# Mutating an antibody Fv against an ASCH domain-containing protein

The target was an ASCH domain-containing protein: MEHQMKLFSAGFYGIKEGKQIIEVRLNDDKRRAINLGDRIKFSLLPDLKEEFKTEVVGLLKYQSFRDLFSDISLSHWNASNWTIDQAVAQCYKYYPKEDEKKYGVLGIRIKTV

The starting Fv, with heavy (HC) and light (LC) chains each numbered sequentially: VH: EVQLVESGGGLVQPGGSLRLSCAASGFDLDKYASHWVRQAPGKGLEWVAYIFTLIDLIYYADSVKGRFTISADTSKNTAYLQMNSLRAEDTAVYYCAREFAEYDIRGVHFEYWGQGTLVTVSS VL: DIQMTQSPSSLSASVGDRVTITCRASQSINHFLAWYQQKPGKAPKLLIYSALDRASGVPSRFSGSRSGTDFTLTISSLQPEDFATYYCQQSYSGQSTTFGQGTKVEIK

This is the structural model for those sequences.
Amino acid sequence: MEHQMKLFSAGFYGIKEGKQIIEVRLNDDKRRAINLGDRIKFSLLPDLKEEFKTEVVGLLKYQSFRDLFSDISLSHWNASNWTIDQAVAQCYKYYPKEDEKKYGVLGIRIKTV
Amino acid sequence: EVQLVESGGGLVQPGGSLRLSCAASGFDLDKYASHWVRQAPGKGLEWVAYIFTLIDLIYYADSVKGRFTISADTSKNTAYLQMNSLRAEDTAVYYCAREFAEYDIRGVHFEYWGQGTLVTVSS
Amino acid sequence: DIQMTQSPSSLSASVGDRVTITCRASQSINHFLAWYQQKPGKAPKLLIYSALDRASGVPSRFSGSRSGTDFTLTISSLQPEDFATYYCQQSYSGQSTTFGQGTKVEIK
């Protein structure tokens, strides 16, 4: 099964260049459909003309972003110079705390194919 | 419409204190990190301080640690910079700025800026 | 500390010229770089984020590029409103951010 994700340059090249090997999301209904061995196609915003594919090689489930970032190396999220507090703050800029509590958090370990 | 309005600048003697305010409108202050960035006359930009009230996260530049205190009153949607033990090198226009906030964009980028407020430290 | 070195410090150009400004990081900063435009008496305006991405409302004549630790802002055809000072900014450090010293673009 192939899933699509769209990224701006920092995220897109971060994954493509191997600086990021874990994608971090809420574990919402859409993400709960992702299985090991599935493919994720990443496309570069805004024109979507550049793309590449990855394979899902791990699904890491947590109750909170803080639990996730306490468990993984920040270098796997392209944030090696960051603190855990900064990584958590970055996620809360996009995801409400209420949704974190409702859905939980998913780390998607990926490998470029 | 997002707006940031600084106030509280003025003339102060070395060793004195000032409190700057940054009134935000068009967004909730507690959902975005707020920054202070200053610019000495004829010089470049220098980041000063950062607050993210949602998780009580605060950082300062080394040049101001122990002298400046950043805070926010979310009920007034206003951030503050308390400046103590002021020095001549603190003379600058002080801007408040809000981070650019898109999901996959990491790092600190300033999409919205106030007009700036001038602080002059001289005897 | 990550130091950002801009070059040139100033340049003179005519309307219609292609202008390039370079920013070099003292270490790898991946794509964590932004470009700002500042006119006298005004706050800076974000032009480019993540090294390559244009901010909303920024004309397409502005583009960013990256080669290793070297970053370039290009104005493909300089317009009268583009005479300003330009700053790069890194945010790779996580806890702090630093700006380059600025590049003044003046009318010739």

All structures, and all verdicts on whether binding rose, fell or held, were computed rather than measured.

## HC Y103K and HC I105V

With HC Y103K and I105V, predicted binding was stronger than at the start, and this mutant became the running best. HC Tyr103 had hydrogen-bonded to target Glu23, Arg25 and the Val24 backbone, and lain against Arg25, Tyr94 and Tyr95. Lysine kept only the target Tyr94 contact. The smaller HC Val105 preserved packing with target Phe8 and a backbone hydrogen bond to target Gln90. Although HC Glu102 newly reached target Phe8, contacts were mostly lost, so they do not explain the gain.

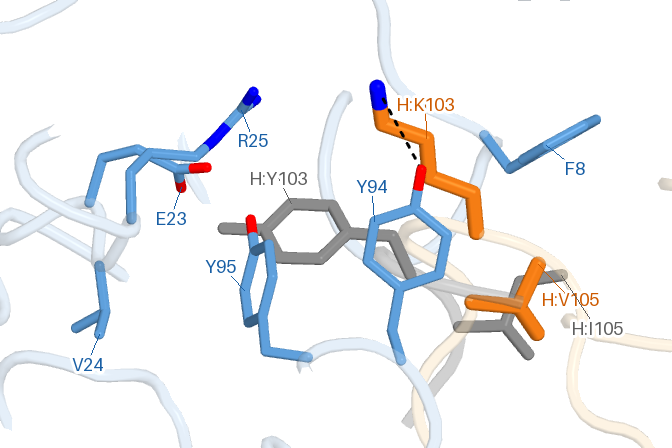
HC Y103K and I105V, with old side chains gray, new ones orange, and target residues including Phe8, Arg25 and Tyr94 blue. Each close-up shows one of several predicted models, with close polar atoms joined by dashes; the discussion ignores those that don't recur across predictions.

## HC G107Y, LC H31S and LC Q95H

Combining HC G107Y with LC H31S and Q95H was predicted to impair binding severely, and the mutant was dropped. HC Gly107 had grazed target Trp82, Gln90 and Lys93, whereas tyrosine lay against target Ala10. LC Ser31 lost histidine's packing with target Ala10 and Tyr13, and LC His95 traded packing for a hydrogen bond to target Gln86. Added bulk in the HC loop and the missing LC ring are both plausible causes.

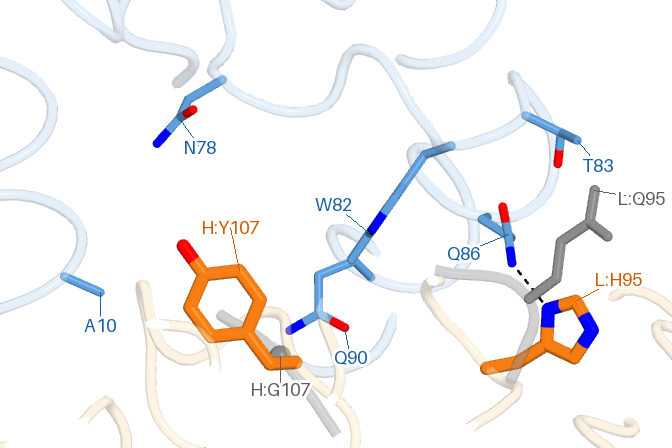
HC G107Y and LC Q95H with target Ala10, Trp82, Gln86 and Gln90.

## HC F52Y and HC R106T

The HC F52Y and R106T mutant was predicted to bind more weakly and was not kept. HC Tyr52 covered target Ala89 and Tyr92 as phenylalanine had. HC Arg106, however, had hydrogen-bonded to target Gln20 and the Trp77 backbone, while threonine only brushed target Ala10 and Gln90. It was probably too short to reach arginine's partners.

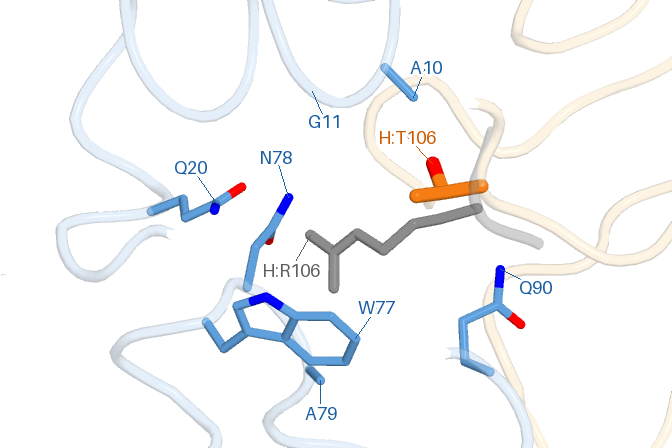
HC R106T with target Ala10, Gln20, Trp77 and Gln90.

## HC L54S, HC R106I and LC D53N

HC L54S, HC R106I and LC D53N gave a mutant inferior by the score, so the running best stood. HC Ile106 nestled against target Trp77, Ala79 and Trp82, but its hydrocarbon side chain could not replace arginine's hydrogen bonds. HC Ser54 exchanged packing with target Tyr92 and Lys97 for hydrogen bonding to Lys97. LC Asn53 still bonded to target Ser9 but lost that residue's backbone and target Phe8. Any of these losses could have mattered.

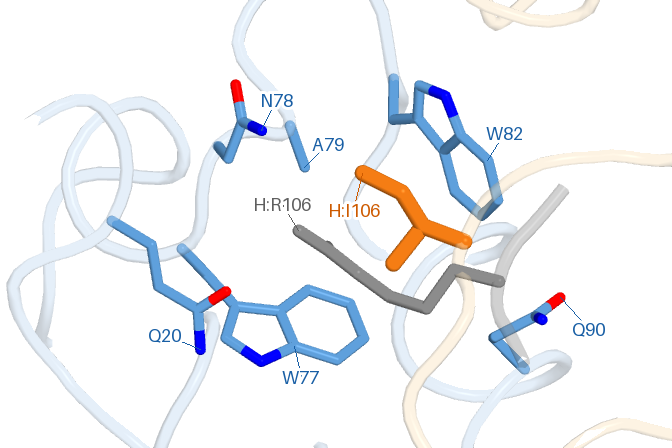
HC R106I with target Gln20, Trp77, Ala79 and Trp82.

## HC Y59N and LC N30V

Predicted binding was weaker with HC Y59N and LC N30V, and both were discarded. HC Tyr59 had hydrogen-bonded to target Thr83 and rested on Gln86; the shorter asparagine made no lasting contact. LC Val30 touched target Lys19 but gave up hydrogen bonds to target Lys19 and Asn78, suggesting that this patch suits a polar side chain.

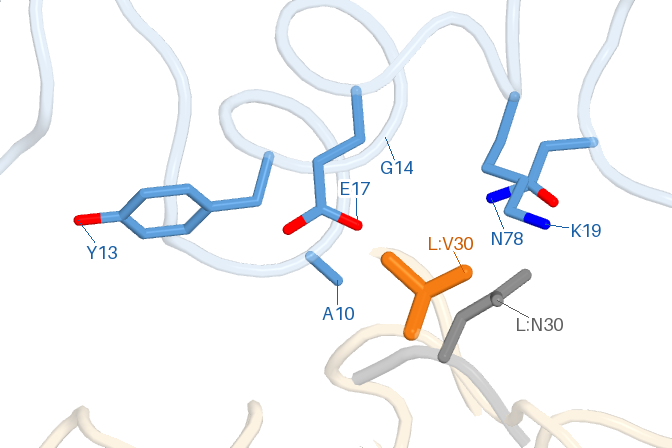
LC N30V with target Lys19, Asn78 and their neighbours.

## LC S50R and LC D53V

LC S50R with D53V was predicted to bind far worse, leaving the running best unchanged. LC Ser50 had sat against target Ala10, while LC Asp53 had touched target Phe8 and hydrogen-bonded to Ser9. The mutant could not be placed reliably on the target, so crowding by arginine and lost hydrogen bonding with valine remain conjectures.

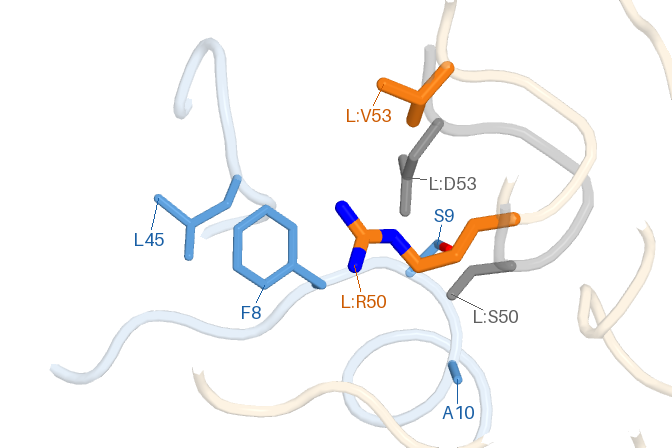
LC S50R and D53V with target Phe8, Ser9 and Ala10.

## HC F100L and HC R106K

HC F100L and R106K were predicted to improve binding and joined the running best. HC Lys106 retained the hydrogen bonds to target Gln20 and the Trp77 backbone, kept packing with Trp77 and Gln90, and added Trp82. Unlike threonine or isoleucine, lysine shares arginine's long stem and charged, hydrogen-donating tip, which this site appears to prefer. HC Leu100 grazed target Lys93, where phenylalanine had made no stable contact, and may also have contributed.

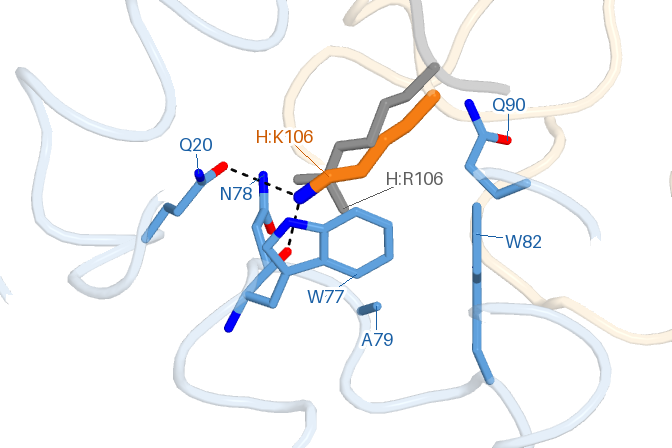
HC R106K with target Gln20, Trp77, Trp82 and Gln90.

## HC D104M, HC G107R and LC L52I

The mutant carrying HC D104M, HC G107R and LC L52I was far inferior by the score and was set aside. HC Met104 lost aspartate's salt bridge to target Arg25 and its packing with target Leu7. In the running best, the HC Gly107 backbone now hydrogen-bonded to target Gln90 and Lys93. Arginine instead engaged target Trp82 and the Asn78 backbone, perhaps because a large side chain reseated the loop. LC Ile52 kept target Ser9 but lost Tyr13.

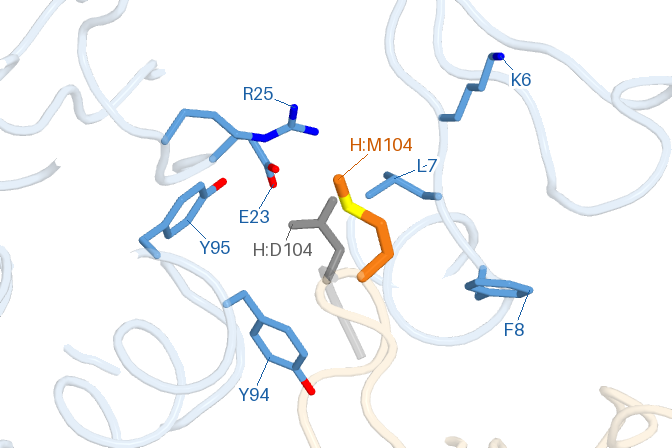
HC D104M with target Leu7, Glu23 and Arg25.

## HC I55N and HC Y59E

HC I55N and Y59E weakened predicted binding and were not carried forward. HC Asn55 stayed against target Ala89 and Tyr92 and added a hydrogen bond to the target Asp85 backbone, but neighbouring HC Leu54 lost its packing with target Tyr92 and Lys97. HC Glu59 lost target Thr83 and scarcely reached Gln86. New polar contacts apparently did not repay the lost packing.

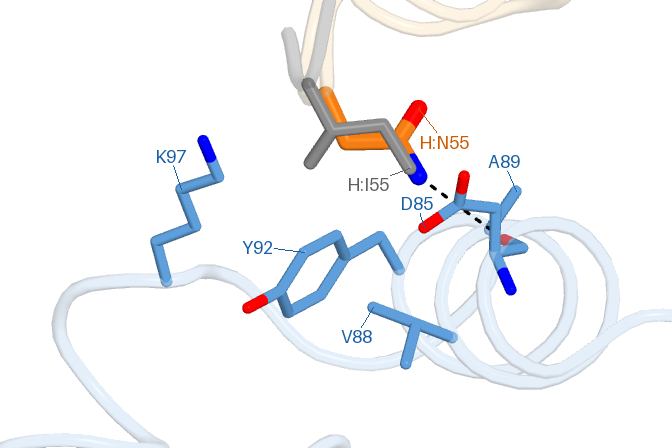
HC I55N with target Asp85, Ala89, Tyr92 and Lys97.

## HC D104G and LC H31Y

HC D104G with LC H31Y left predicted binding about the same, so neither was adopted. HC Gly104 gave up target Leu7 and the Arg25 salt bridge, but removed a negative charge near target Glu23 and made a backbone hydrogen bond to target Tyr94. LC Tyr31 touched target Ala10 but not Tyr13. The salt bridge seemed dispensable, although opposing effects may have cancelled.

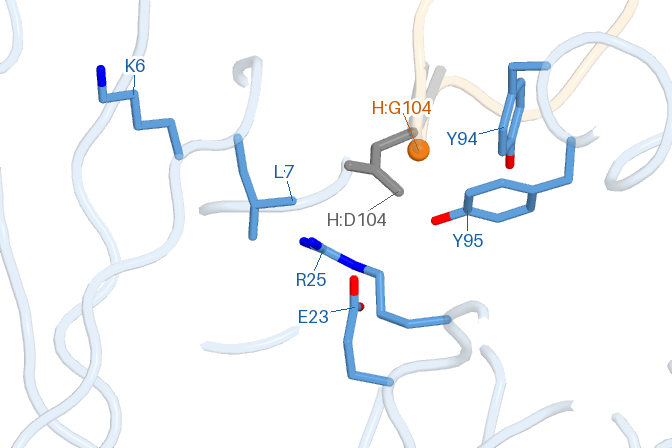
HC D104G with target Leu7, Glu23, Arg25 and Tyr94.

## HC A101S, LC S50A and LC G94S

With HC A101S, LC S50A and LC G94S, the Fv was predicted to bind worse, and the running best stayed. HC Ser101 lost alanine's packing with target Lys93, and HC Glu99 also stopped packing there. LC Ala50 only skimmed target Ala10, where serine had rested. LC Ser94 bonded to target Gln86 through its side chain, replacing glycine's backbone bond. Small losses of fit may have added up.

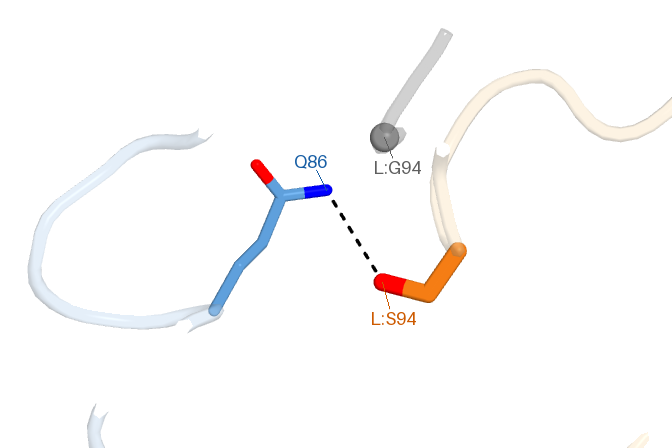
LC G94S with target Gln86, the old binder overlaid on the new pose.

## LC H31Y, LC S93Q and LC S96F

The LC H31Y, S93Q and S96F mutant was predicted to bind more tightly and became the running best. This time LC Tyr31 kept histidine's packing with target Ala10 and Tyr13 and added a hydrogen bond to target Glu17. LC Ser93 had merely brushed target Asn81, whereas the LC Gln93 backbone bonded to target Gln86, as did the unchanged LC Gln95. LC Phe96 only grazed that residue. Since H31Y had brought no net gain alongside HC D104G, the credit belongs to the combination.

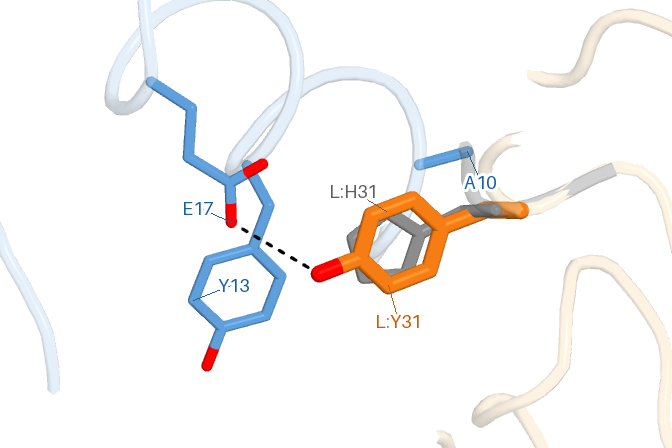
LC H31Y with target Ala10, Tyr13 and Glu17.

## HC I55F, HC G107Y and LC D53L

Predicted binding was much weaker with HC I55F, HC G107Y and LC D53L, and the mutant was dropped. No dependable pose emerged, so its contacts are unknown. Previously, HC Ile55 had fitted against target Val88, Ala89 and Tyr92, HC Gly107 had bonded to target Gln90 and Lys93, and LC Asp53 to target Ser9. Bulky rings and a nonpolar leucine could have disrupted any of these sites.

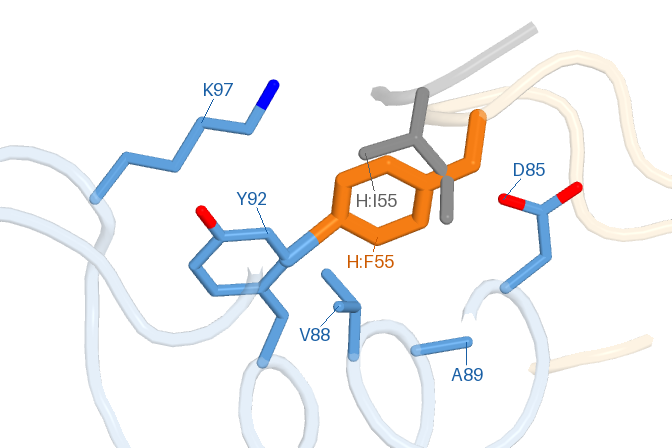
HC I55F with target Val88, Ala89 and Tyr92.

## HC L29V, HC D30E and HC A101V

HC L29V, D30E and A101V produced a mutant roughly equal by the score, which was not retained. HC positions 29 and 30 had no persistent target contact before or after. HC Val101 kept target Lys93 and added packing with Tyr94, without evident benefit.

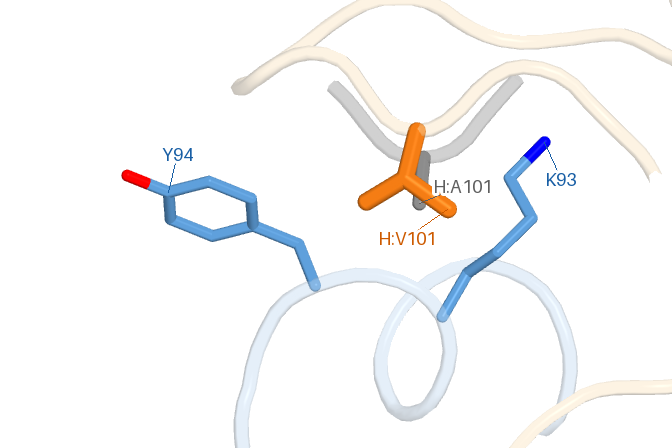
HC A101V with target Lys93 and Tyr94.

## The final design

The overall best carried HC F100L, Y103K, I105V and R106K with LC H31Y, S93Q and S96F. It had a confidently modelled interface and was predicted to bind far better than the start.

Its sequence: VH: EVQLVESGGGLVQPGGSLRLSCAASGFDLDKYASHWVRQAPGKGLEWVAYIFTLIDLIYYADSVKGRFTISADTSKNTAYLQMNSLRAEDTAVYYCARELAEKDVKGVHFEYWGQGTLVTVSS VL: DIQMTQSPSSLSASVGDRVTITCRASQSINYFLAWYQQKPGKAPKLLIYSALDRASGVPSRFSGSRSGTDFTLTISSLQPEDFATYYCQQSYQGQFTTFGQGTKVEIK

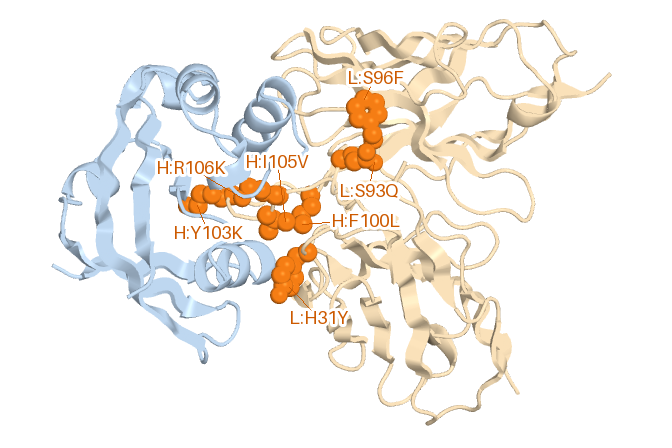
The final complex, with the target pale blue, the binder pale orange and side chains differing from the start as orange spheres.

## What this target wants from a binder

Because mutations always came in groups, preferences at single positions are inferences. In the HC, the predictions favored a long, positive hydrogen-bond donor at 106 for target Gln20 and Trp77, and glycine at 107 beside target Gln90 and Lys93. They also favored hydrophobic side chains at HC 52, 54 and 55 around target Tyr92, and HC Tyr59 against target Gln86. HC Glu99 supplied a salt bridge to target Lys93 but was never varied.

In the LC, they favored polar Asn30 facing target Asn78, an aromatic ring at 31 over target Ala10 and Tyr13, and Asp53 bonding to target Ser9. Hydrogen bonds from LC 93 and 95 to target Gln86 also accompanied stronger predicted binding.

The predictions argued against bulk at HC 107, short or nonpolar residues at HC 106, polar replacements at HC 54, 55 and 59, and replacing LC Ser50 or Asp53, especially with a hydrophobic residue at 53.